Editing a minibinder against an ArsR/SmtB family metalloregulator

The target is a bacterial transcription factor of the ArsR/SmtB metalloregulator family: MTPDIFKLHASFCGIFSSDIRLHIMWLLAEEEKTVTELANALNITVANVSQHLSIMRSLGAVSSRREGRVIYYHIANQKFYQGAQLIREGLLEEMEKRLNAVHLEQKITEDETEVEHEQKEILAD

The starting design is a 64-residue minibinder: GKEEQIAIYSALIKNPEETIEDYEFNIELVKELGEKVTDSMLKLLQQLKDMLQYFKDEKEEVEQ

The two are predicted to dock like this:
Amino acid sequence: MTPDIFKLHASFCGIFSSDIRLHIMWLLAEEEKTVTELANALNITVANVSQHLSIMRSLGAVSSRREGRVIYYHIANQKFYQGAQLIREGLLEEMEKRLNAVHLEQKITEDETEVEHEQKEILAD
Amino acid sequence: GKEEQIAIYSALIKNPEETIEDYEFNIELVKELGEKVTDSMLKLLQQLKDMLQYFKDEKEEVEQ
């Protein structure tokens, strides 16, 4: 049975709800790494990284290979990283637009002192 | 429903036993490094095992 693609996609995107998992994705985009290397790079415990890697692995975002007594992790598909980069790019563009809107709003407030109090009351609610 | 959730996990997880094995390996590494194995680590391990067993049971019912 083929799953609903929107439900599959939504489930997978749960990996992006964590700043730590996003950071892991960026680190693994450079090269494969062990759990210890990731923990050191992120300055968090191996226990914490291990939990995040397990979540990412269970959703298919990362894969691993064993070399002796060491496990190396890598991004399962580079498109996951490329997609995350595009999302970040869009986020930053929208944040810049909002900062420009705030600056314009401040100029209007300085120019229209008499009408302002009603708008401020609405925004304060 | 359950059947749809099984299909989603089947499409995402190539090797669910290997995920559990890697996580168990990392739990041993946590012990070797002197870190504490937290209750949340153990809870996640059990959740992974429960999901694998649920997936196996539902797959067998579908395939007969």
């Amino acid at each position: 049975m083929t799953p609903d693609i929107f439900k599959l996609h939504a489930s997978f995107c749960g990996i992006f709800s964590s700043d730590i998992r996003l950071h892991i994705m960026w680190l693994l985009a450079e090269e494969e790494k062990t759990v210890t290397e990731l923990a050191n790079a992120l300055n968090i415990t191996v226990a914490n990284v291990s939990q995040h890697l397990s979540i990412m692995r269970s959703l298919g975002a990362v894969s691993s290979r064993r070399e002796g007594r060491v496990i190396y992790y890598h991004i399962a598909n580079q498109k996951f990283y490329q997609g995350a980069q595009l999302i970040r790019e869009g986020l930053l563009e929208e944040m810049e637009k909002r900062l420009n809107a705030v600056h314009l709003e401040q100029k209007i407030t300085e120019d229209e002192t008499e009408v302002e109090h009603e708008q401020k009351e609405i925004l304060a609610d | 429903g359950k059947e749809e959730q099984i299909a989603i996990y089947s499409a995402l997880i190539k090797n669910p036993e290997e995920t559990i094995e890697d996580y168990e390996f990392n739990i041993e590494l946590v012990k070797e490094l002197g870190e504490k194995v937290t209750d949340s680590m153990l809870k996640l391990l059990q959740q992974l095992k429960d999901m694998l067993q649920y997936f196996k049971d539902e797959k067998e019912e579908v395939e007969q």

The site runs along a target helix, from hydrophobic Val46 and Ala47, past polar Ser50, Gln51 and Ser54, to Arg57. Neighbouring target strands contribute Ser64, Arg66, Ile71 and Tyr73. The binder meets this surface with its first helix, a loop and part of its second helix. All structures here are computed, and each change in binding is a model's rating of the predicted interface, not a measurement. Each round edits the template, meaning the best binder so far.

Round 1 tries Glu4→Asp + Val30→Leu + Leu44→Glu, and predicted affinity is lower. Binder position 4 has no steady contact either way, and position 30 still rests on target Val46 and Ala47. Position 44 exchanges packing against target Gln51 for a hydrogen bond to target Ser54. A charge may be a poor substitute for that hydrophobic contact, but the edits are not separated. The starting design remains the template.

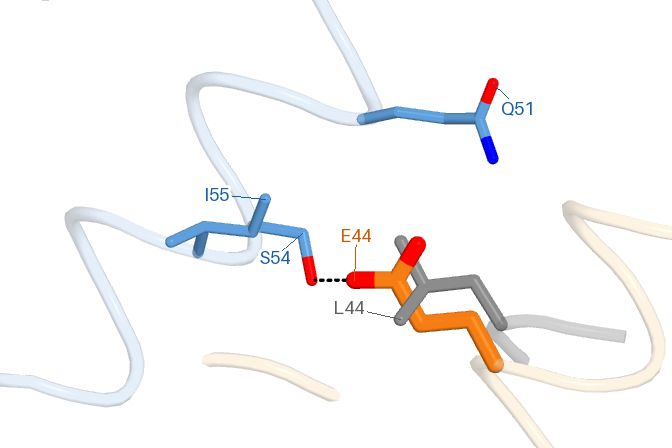
Leu44→Glu, with the old side chain in gray, the new one in orange, and target Gln51, Ser54 and Ile55 in blue. The close-ups each come from a single predicted structure, whose polar contacts are dashed; the description keeps to bonds found in a majority of the models.

In round 2, Phe25→Ile + Met51→Gln is predicted to bind better. Where the phenylalanine lay against target Ile71, the branched isoleucine meets both Ile71 and Arg66, suggesting a better fit to the strands. The binder's new Gln51 only grazes target Ser58, while its Gln5 and Tyr9 pick up hydrogen bonds to the target's N-terminus. Either edit could be responsible, and both enter the template.

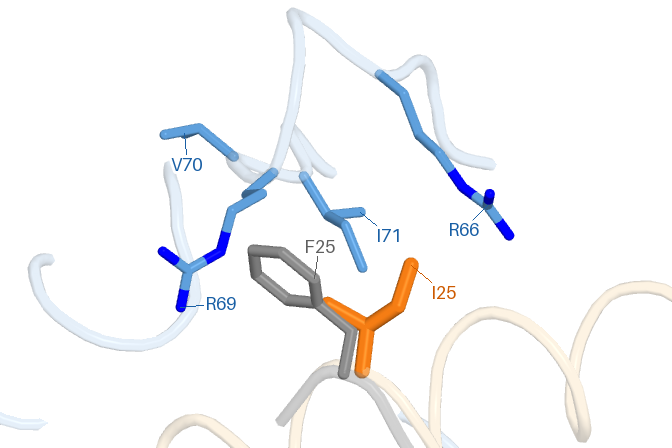
Phe25→Ile beside target Arg66, Arg69, Val70 and Ile71.

Round 3, Asp22→Tyr + Ser40→Tyr + Glu58→Gly, scores far below the template. The variant cannot be placed reliably on the target, so only the old contacts offer clues. Binder Asp22 forms salt bridges with target Arg57 and Arg66 and a hydrogen bond to Ser64, while binder Ser40 hydrogen-bonds to target Gln51. Bulky, neutral tyrosine could disrupt either arrangement, and glycine may loosen the second helix. None is kept.

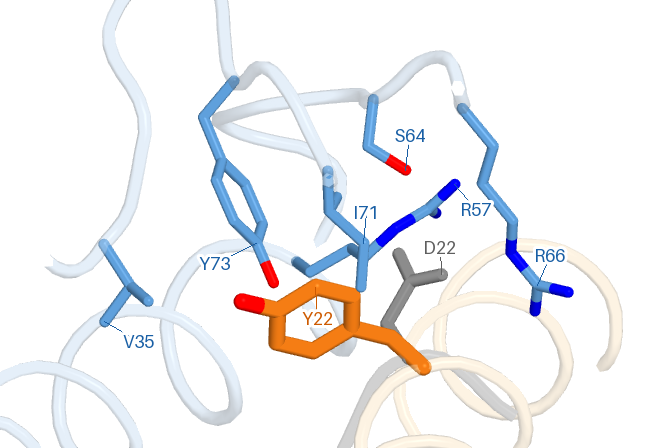
Asp22→Tyr, with the variant laid onto the template's pose, near target Arg57, Ser64 and Arg66.

Round 4 brings Asn26→Leu + Leu48→Phe + Tyr54→Ser, which is predicted to stabilize the complex. Binder position 26 gives up a hydrogen bond to target Tyr73 but adds packing against target Val35. Binder Phe48 settles against target Ser54, Ile55 and Ser58, a patch the leucine hardly reached, and binder position 54 stays out of steady contact. Extra nonpolar contact at 26, 48 or both is a plausible cause. All three edits are carried forward.

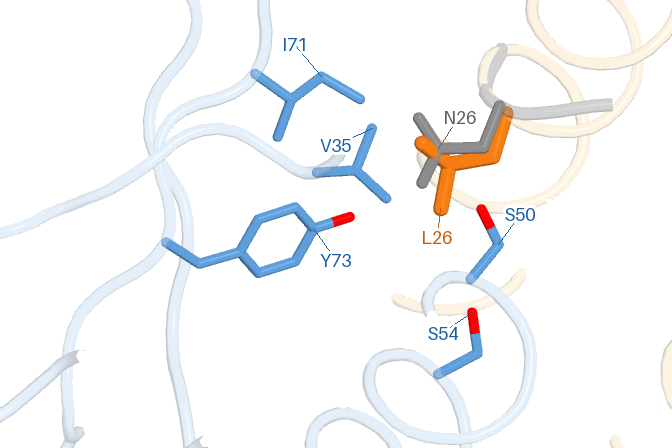
Asn26→Leu among target Val35, Ser50, Ile71 and Tyr73.

With Pro16→Met in round 5, predicted affinity is higher. Proline only brushed target Ser58, whereas methionine packs against it, and the binder's adjacent Asn15 gains hydrogen bonds to target Arg57 and the backbone of Ser58. The longer side chain may help directly, and removing proline's rigid ring may let this stretch of helix settle. Met16 joins the template.

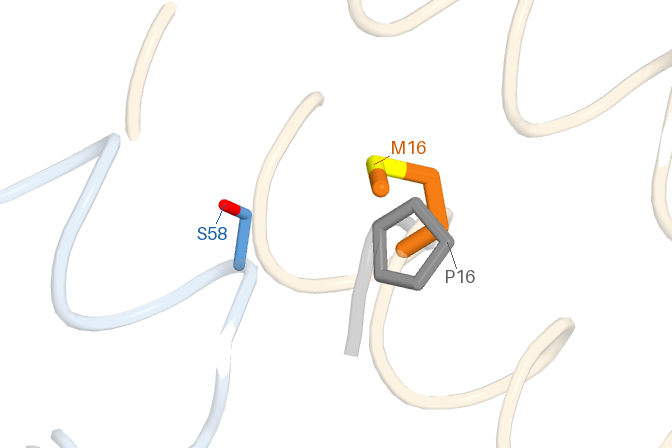
Pro16→Met next to target Ser58.

Round 6 tests Leu26→Lys, which is predicted to diminish binding. Lysine keeps the leucine's contacts with target Val35 and Ser50 and adds hydrogen bonds to target Ser54 and Tyr73, but loses Ile71. Those bonds probably cannot repay the lost packing and the cost of drawing a charge partly out of water. Leucine stays.

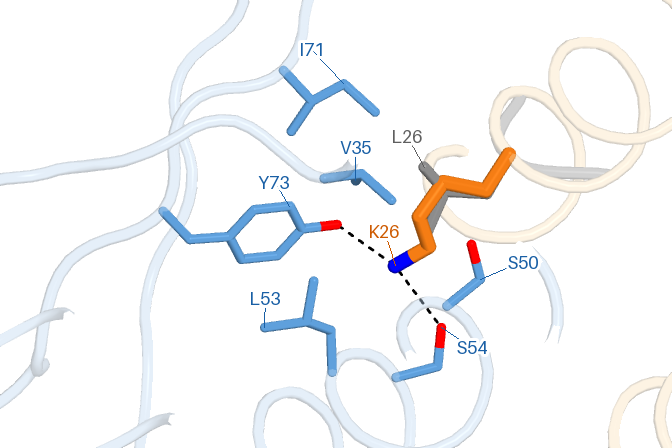
Leu26→Lys with target Val35, Ser50, Ser54, Ile71 and Tyr73.

Thr19→Met + Tyr23→Phe + Leu26→Thr, in round 7, is predicted to bind far worse. Binder position 19 loses its hydrogen bond to target Arg57, and binder Asn15 loses its bonds too. The ring at 23 shifts from target Ser54 to Ser50, and the short threonine at 26 scarcely reaches the leucine's former partners. Polar and hydrophobic losses may add up here, in unknown shares. The template is unchanged.

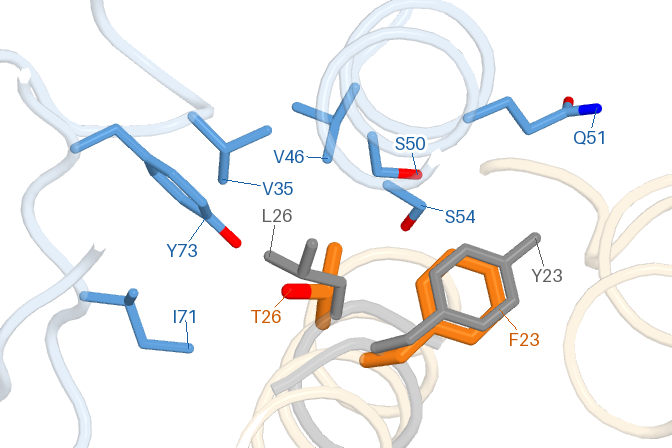
Leu26→Thr and Tyr23→Phe facing target Val35, Ser50, Ser54 and Ile71.

Round 8 makes Gln5→Arg + Ile8→Tyr + Leu29→Tyr, and predicted affinity is about the same. Binder positions 5 and 8 let go of target Met1, Thr2 and Pro3. Binder Tyr29 keeps the contact with target Val46 and adds packing on Val35 and a hydrogen bond to Thr36. Gains and losses may cancel, or each may matter little. The edits are not adopted.

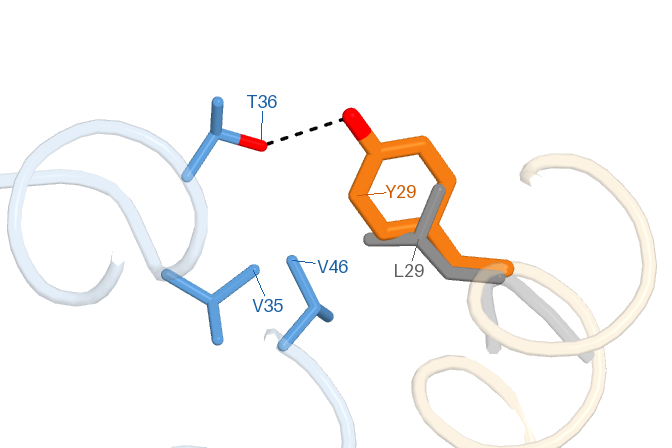
Leu29→Tyr near target Val35, Thr36 and Val46.

In round 9, Glu18→Asp + Leu44→Gly is predicted to destabilize the complex. The shorter acid at 18 retains the salt bridge to target Arg57, but glycine has no side chain to replace leucine's packing on target Gln51 and Ile55. Glycine also favors helices poorly, making position 44 the likelier cause. Both edits are dropped.

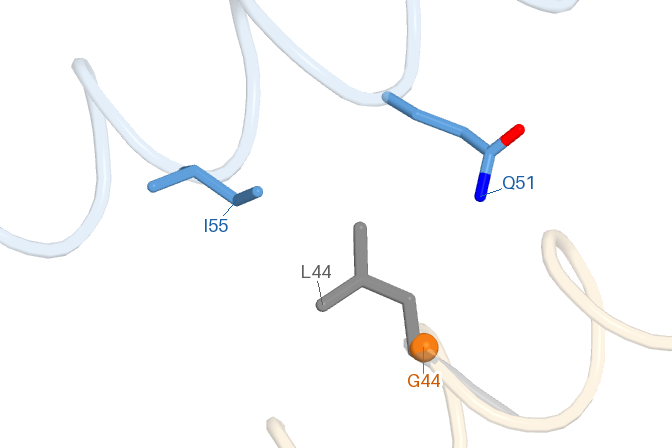
Leu44→Gly opposite target Gln51 and Ile55.

Round 10, Gln5→His, scores about level with the template. Histidine still lies against target Thr2 but lacks glutamine's packing and hydrogen bond at target Met1. Chain ends are often mobile, which may be why these contacts seem to count for little. The template keeps Gln5.

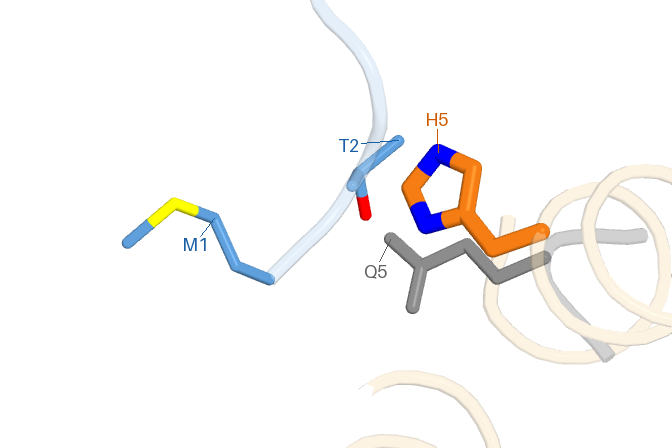
Gln5→His beside target Met1 and Thr2.

For round 11 the edits are Glu18→Arg + Asp22→Pro + Leu33→Met, and predicted affinity is much lower. Binder Arg18 puts a positive charge near target Arg57 where there was a salt bridge. Proline at 22 forfeits the bridges to target Arg57 and Arg66 and the bond to Ser64, and may distort the helix. Binder Met33 meets target Val46 as leucine did. Losing the acids that face the arginines is the most plausible explanation, and the set is discarded.

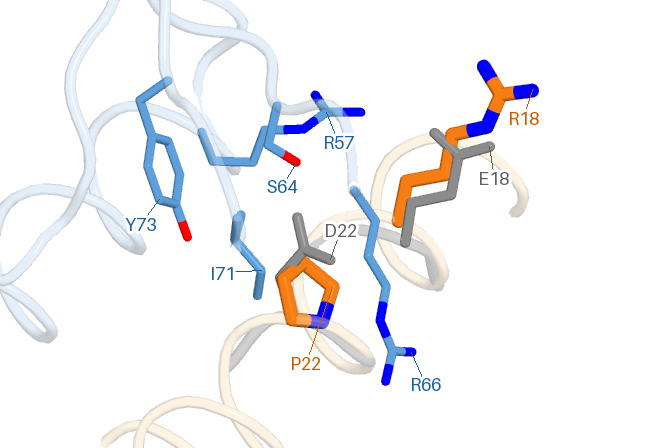
Asp22→Pro and Glu18→Arg with target Arg57, Ser64 and Arg66.

Ile8→Asn, in round 12, leaves predicted binding essentially unchanged. The isoleucine's packing against target Pro3 gives way to a glancing contact with Thr2, again suggesting that the target's N-terminus contributes little. Ile8 remains in the template.

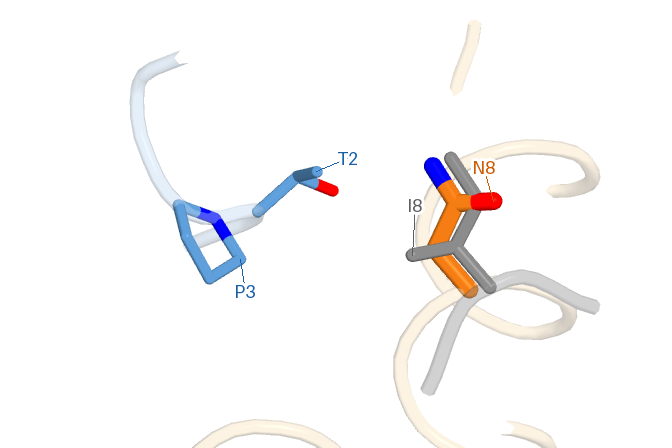
Ile8→Asn near target Thr2 and Pro3.

Round 13 pairs Met16→Phe + Glu18→Ile and is predicted to bind about as well as the template. Phenylalanine takes over methionine's contact with target Ser58. Isoleucine replaces the salt bridge to target Arg57 with packing, which arginine's long side chain can also offer. That bridge therefore appears dispensable, at least in this pairing. Neither edit is retained.

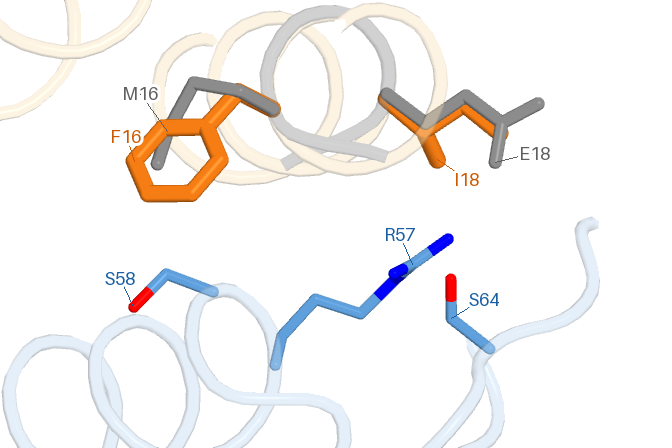
Glu18→Ile and Met16→Phe alongside target Arg57, Ser58 and Ser64.

In round 14, Met41→Gln scores below the template. Both side chains pack against target Ala47 and Gln51, and binder Tyr23 even gains contacts, so the contacts do not explain the result. Perhaps a polar amide is less comfortable between the helices than methionine, which stays.

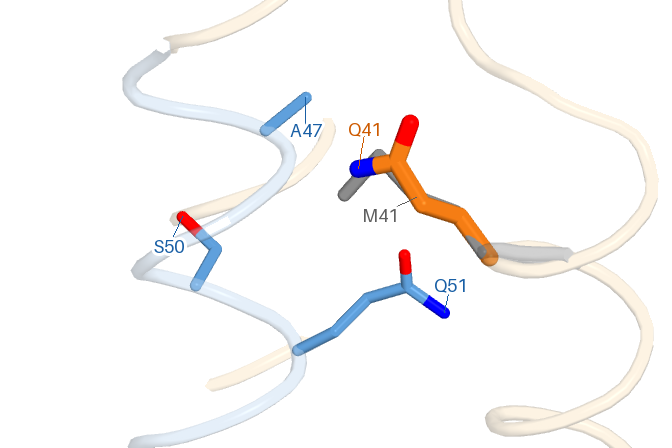
Met41→Gln against target Ala47, Ser50 and Gln51.

Round 15 tries Ile8→Ala + Glu21→Val + Glu32→Gln, with little change in predicted affinity. Alanine still reaches target Pro3, while binder positions 21 and 32 lose their salt bridges to target Arg66 and Arg69, respectively. Salt bridges exposed to water often yield little net benefit, which may be the case here. The template stands.

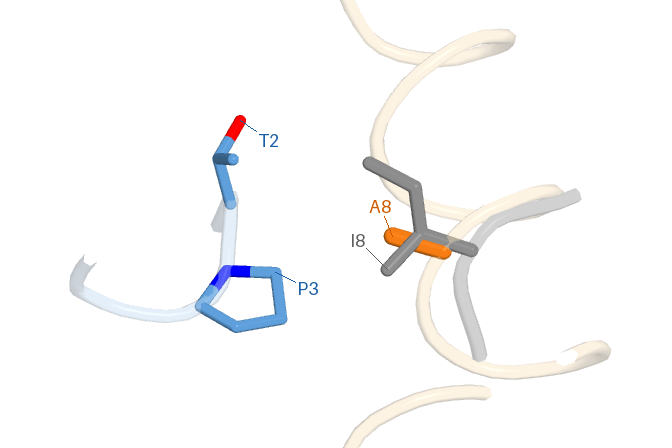
Ile8→Ala beside target Thr2 and Pro3.

Glu35→Met, in round 16, is predicted to bind worse. From the binder's loop, glutamate packs on target Thr45 and Val46 and hydrogen-bonds to the backbone of Val46 and Ala47. It probably caps the start of that helix, where free backbone NH groups welcome a negative charge. Methionine cannot do this and merely skims target Thr45, and binder Val30 loses its contact with target Val46. Glutamate is kept.

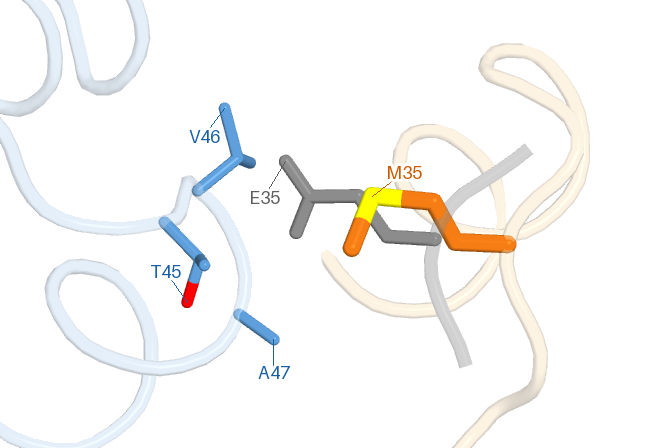
Glu35→Met at target Thr45, Val46 and Ala47.

Round 17 combines Leu26→Lys + Leu44→Ala and is predicted to destabilize the complex severely. Lysine again trades target Ile71 for hydrogen bonds, while alanine loses target Ile55 and hardly reaches target Gln51. The drop is larger than with lysine alone in round 6, suggesting that shortening binder Leu44 carries its own cost. Both leucines stay.

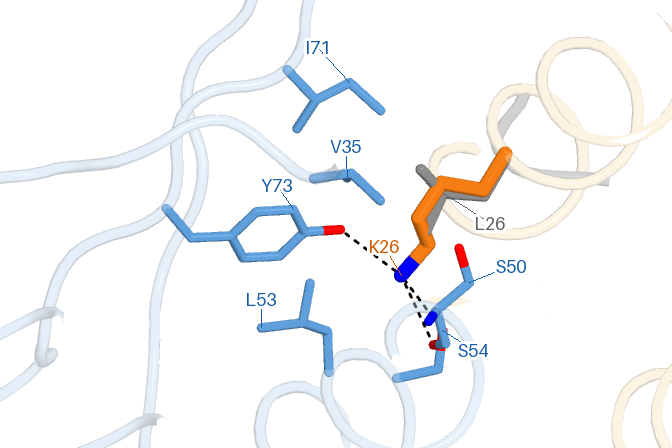
Leu26→Lys amid target Val35, Ser50, Ser54, Ile71 and Tyr73.

Round 18 tests Glu18→Asp alone, and predicted affinity holds about steady. The salt bridge to target Arg57 fades to a marginal contact without evident penalty, which points to Leu44→Gly as the main source of the loss in round 9. The edit is not taken up.

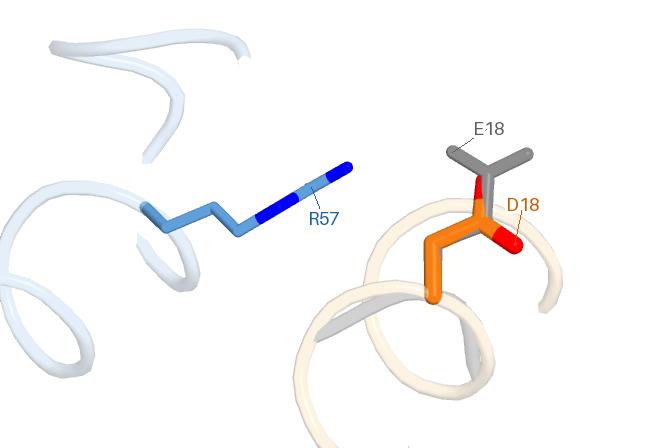
Glu18→Asp next to target Arg57.

The best design overall is the template from round 5, which carries Pro16→Met + Phe25→Ile + Asn26→Leu + Leu48→Phe + Met51→Gln + Tyr54→Ser. It is predicted to bind far better than the start, with a confidently modelled interface. Its sequence is: GKEEQIAIYSALIKNMEETIEDYEILIELVKELGEKVTDSMLKLLQQFKDQLQSFKDEKEEVEQ

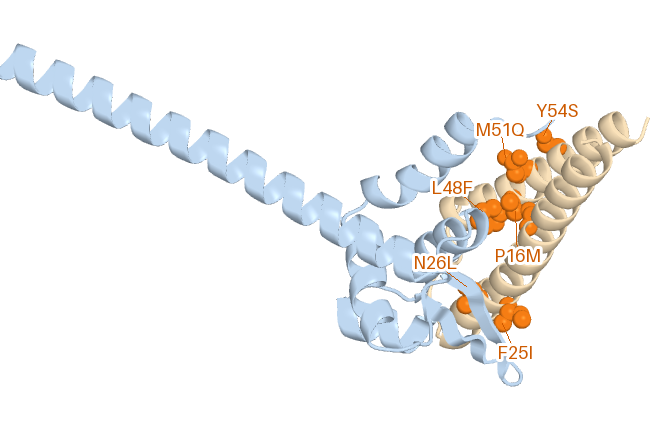
The final complex, with the target in pale blue, the binder in pale orange and side chains that differ from the start as orange spheres.

For this target, the predictions favor a binder with substantial hydrophobic side chains across the middle of the site: Leu26 against target Val35, Ser50 and Ile71, Met41 against target Ala47 and Gln51, and Leu44 against target Gln51 and Ile55. They also prefer a large nonpolar residue to proline at binder position 16, by target Ser58. Binder Ile25 and Phe48 fit this pattern, though neither is tested alone.

The favored polar contacts are those with several partners. Binder Glu35 meets the backbone at the start of the target helix, and binder Asp22 sits between target Arg57 and Arg66, although the evidence for Asp22 comes only from combined edits. Binder positions 5, 8, 18, 21 and 32 appear more forgiving. The predictions argue against lysine at 26, glutamine at 41 and methionine at 35, and, less directly, against shrinking or charging Leu44, replacing Asp22, or setting a positive charge beside target Arg57. Above all, they favor keeping the central hydrophobic packing over exchanging it for extra hydrogen bonds.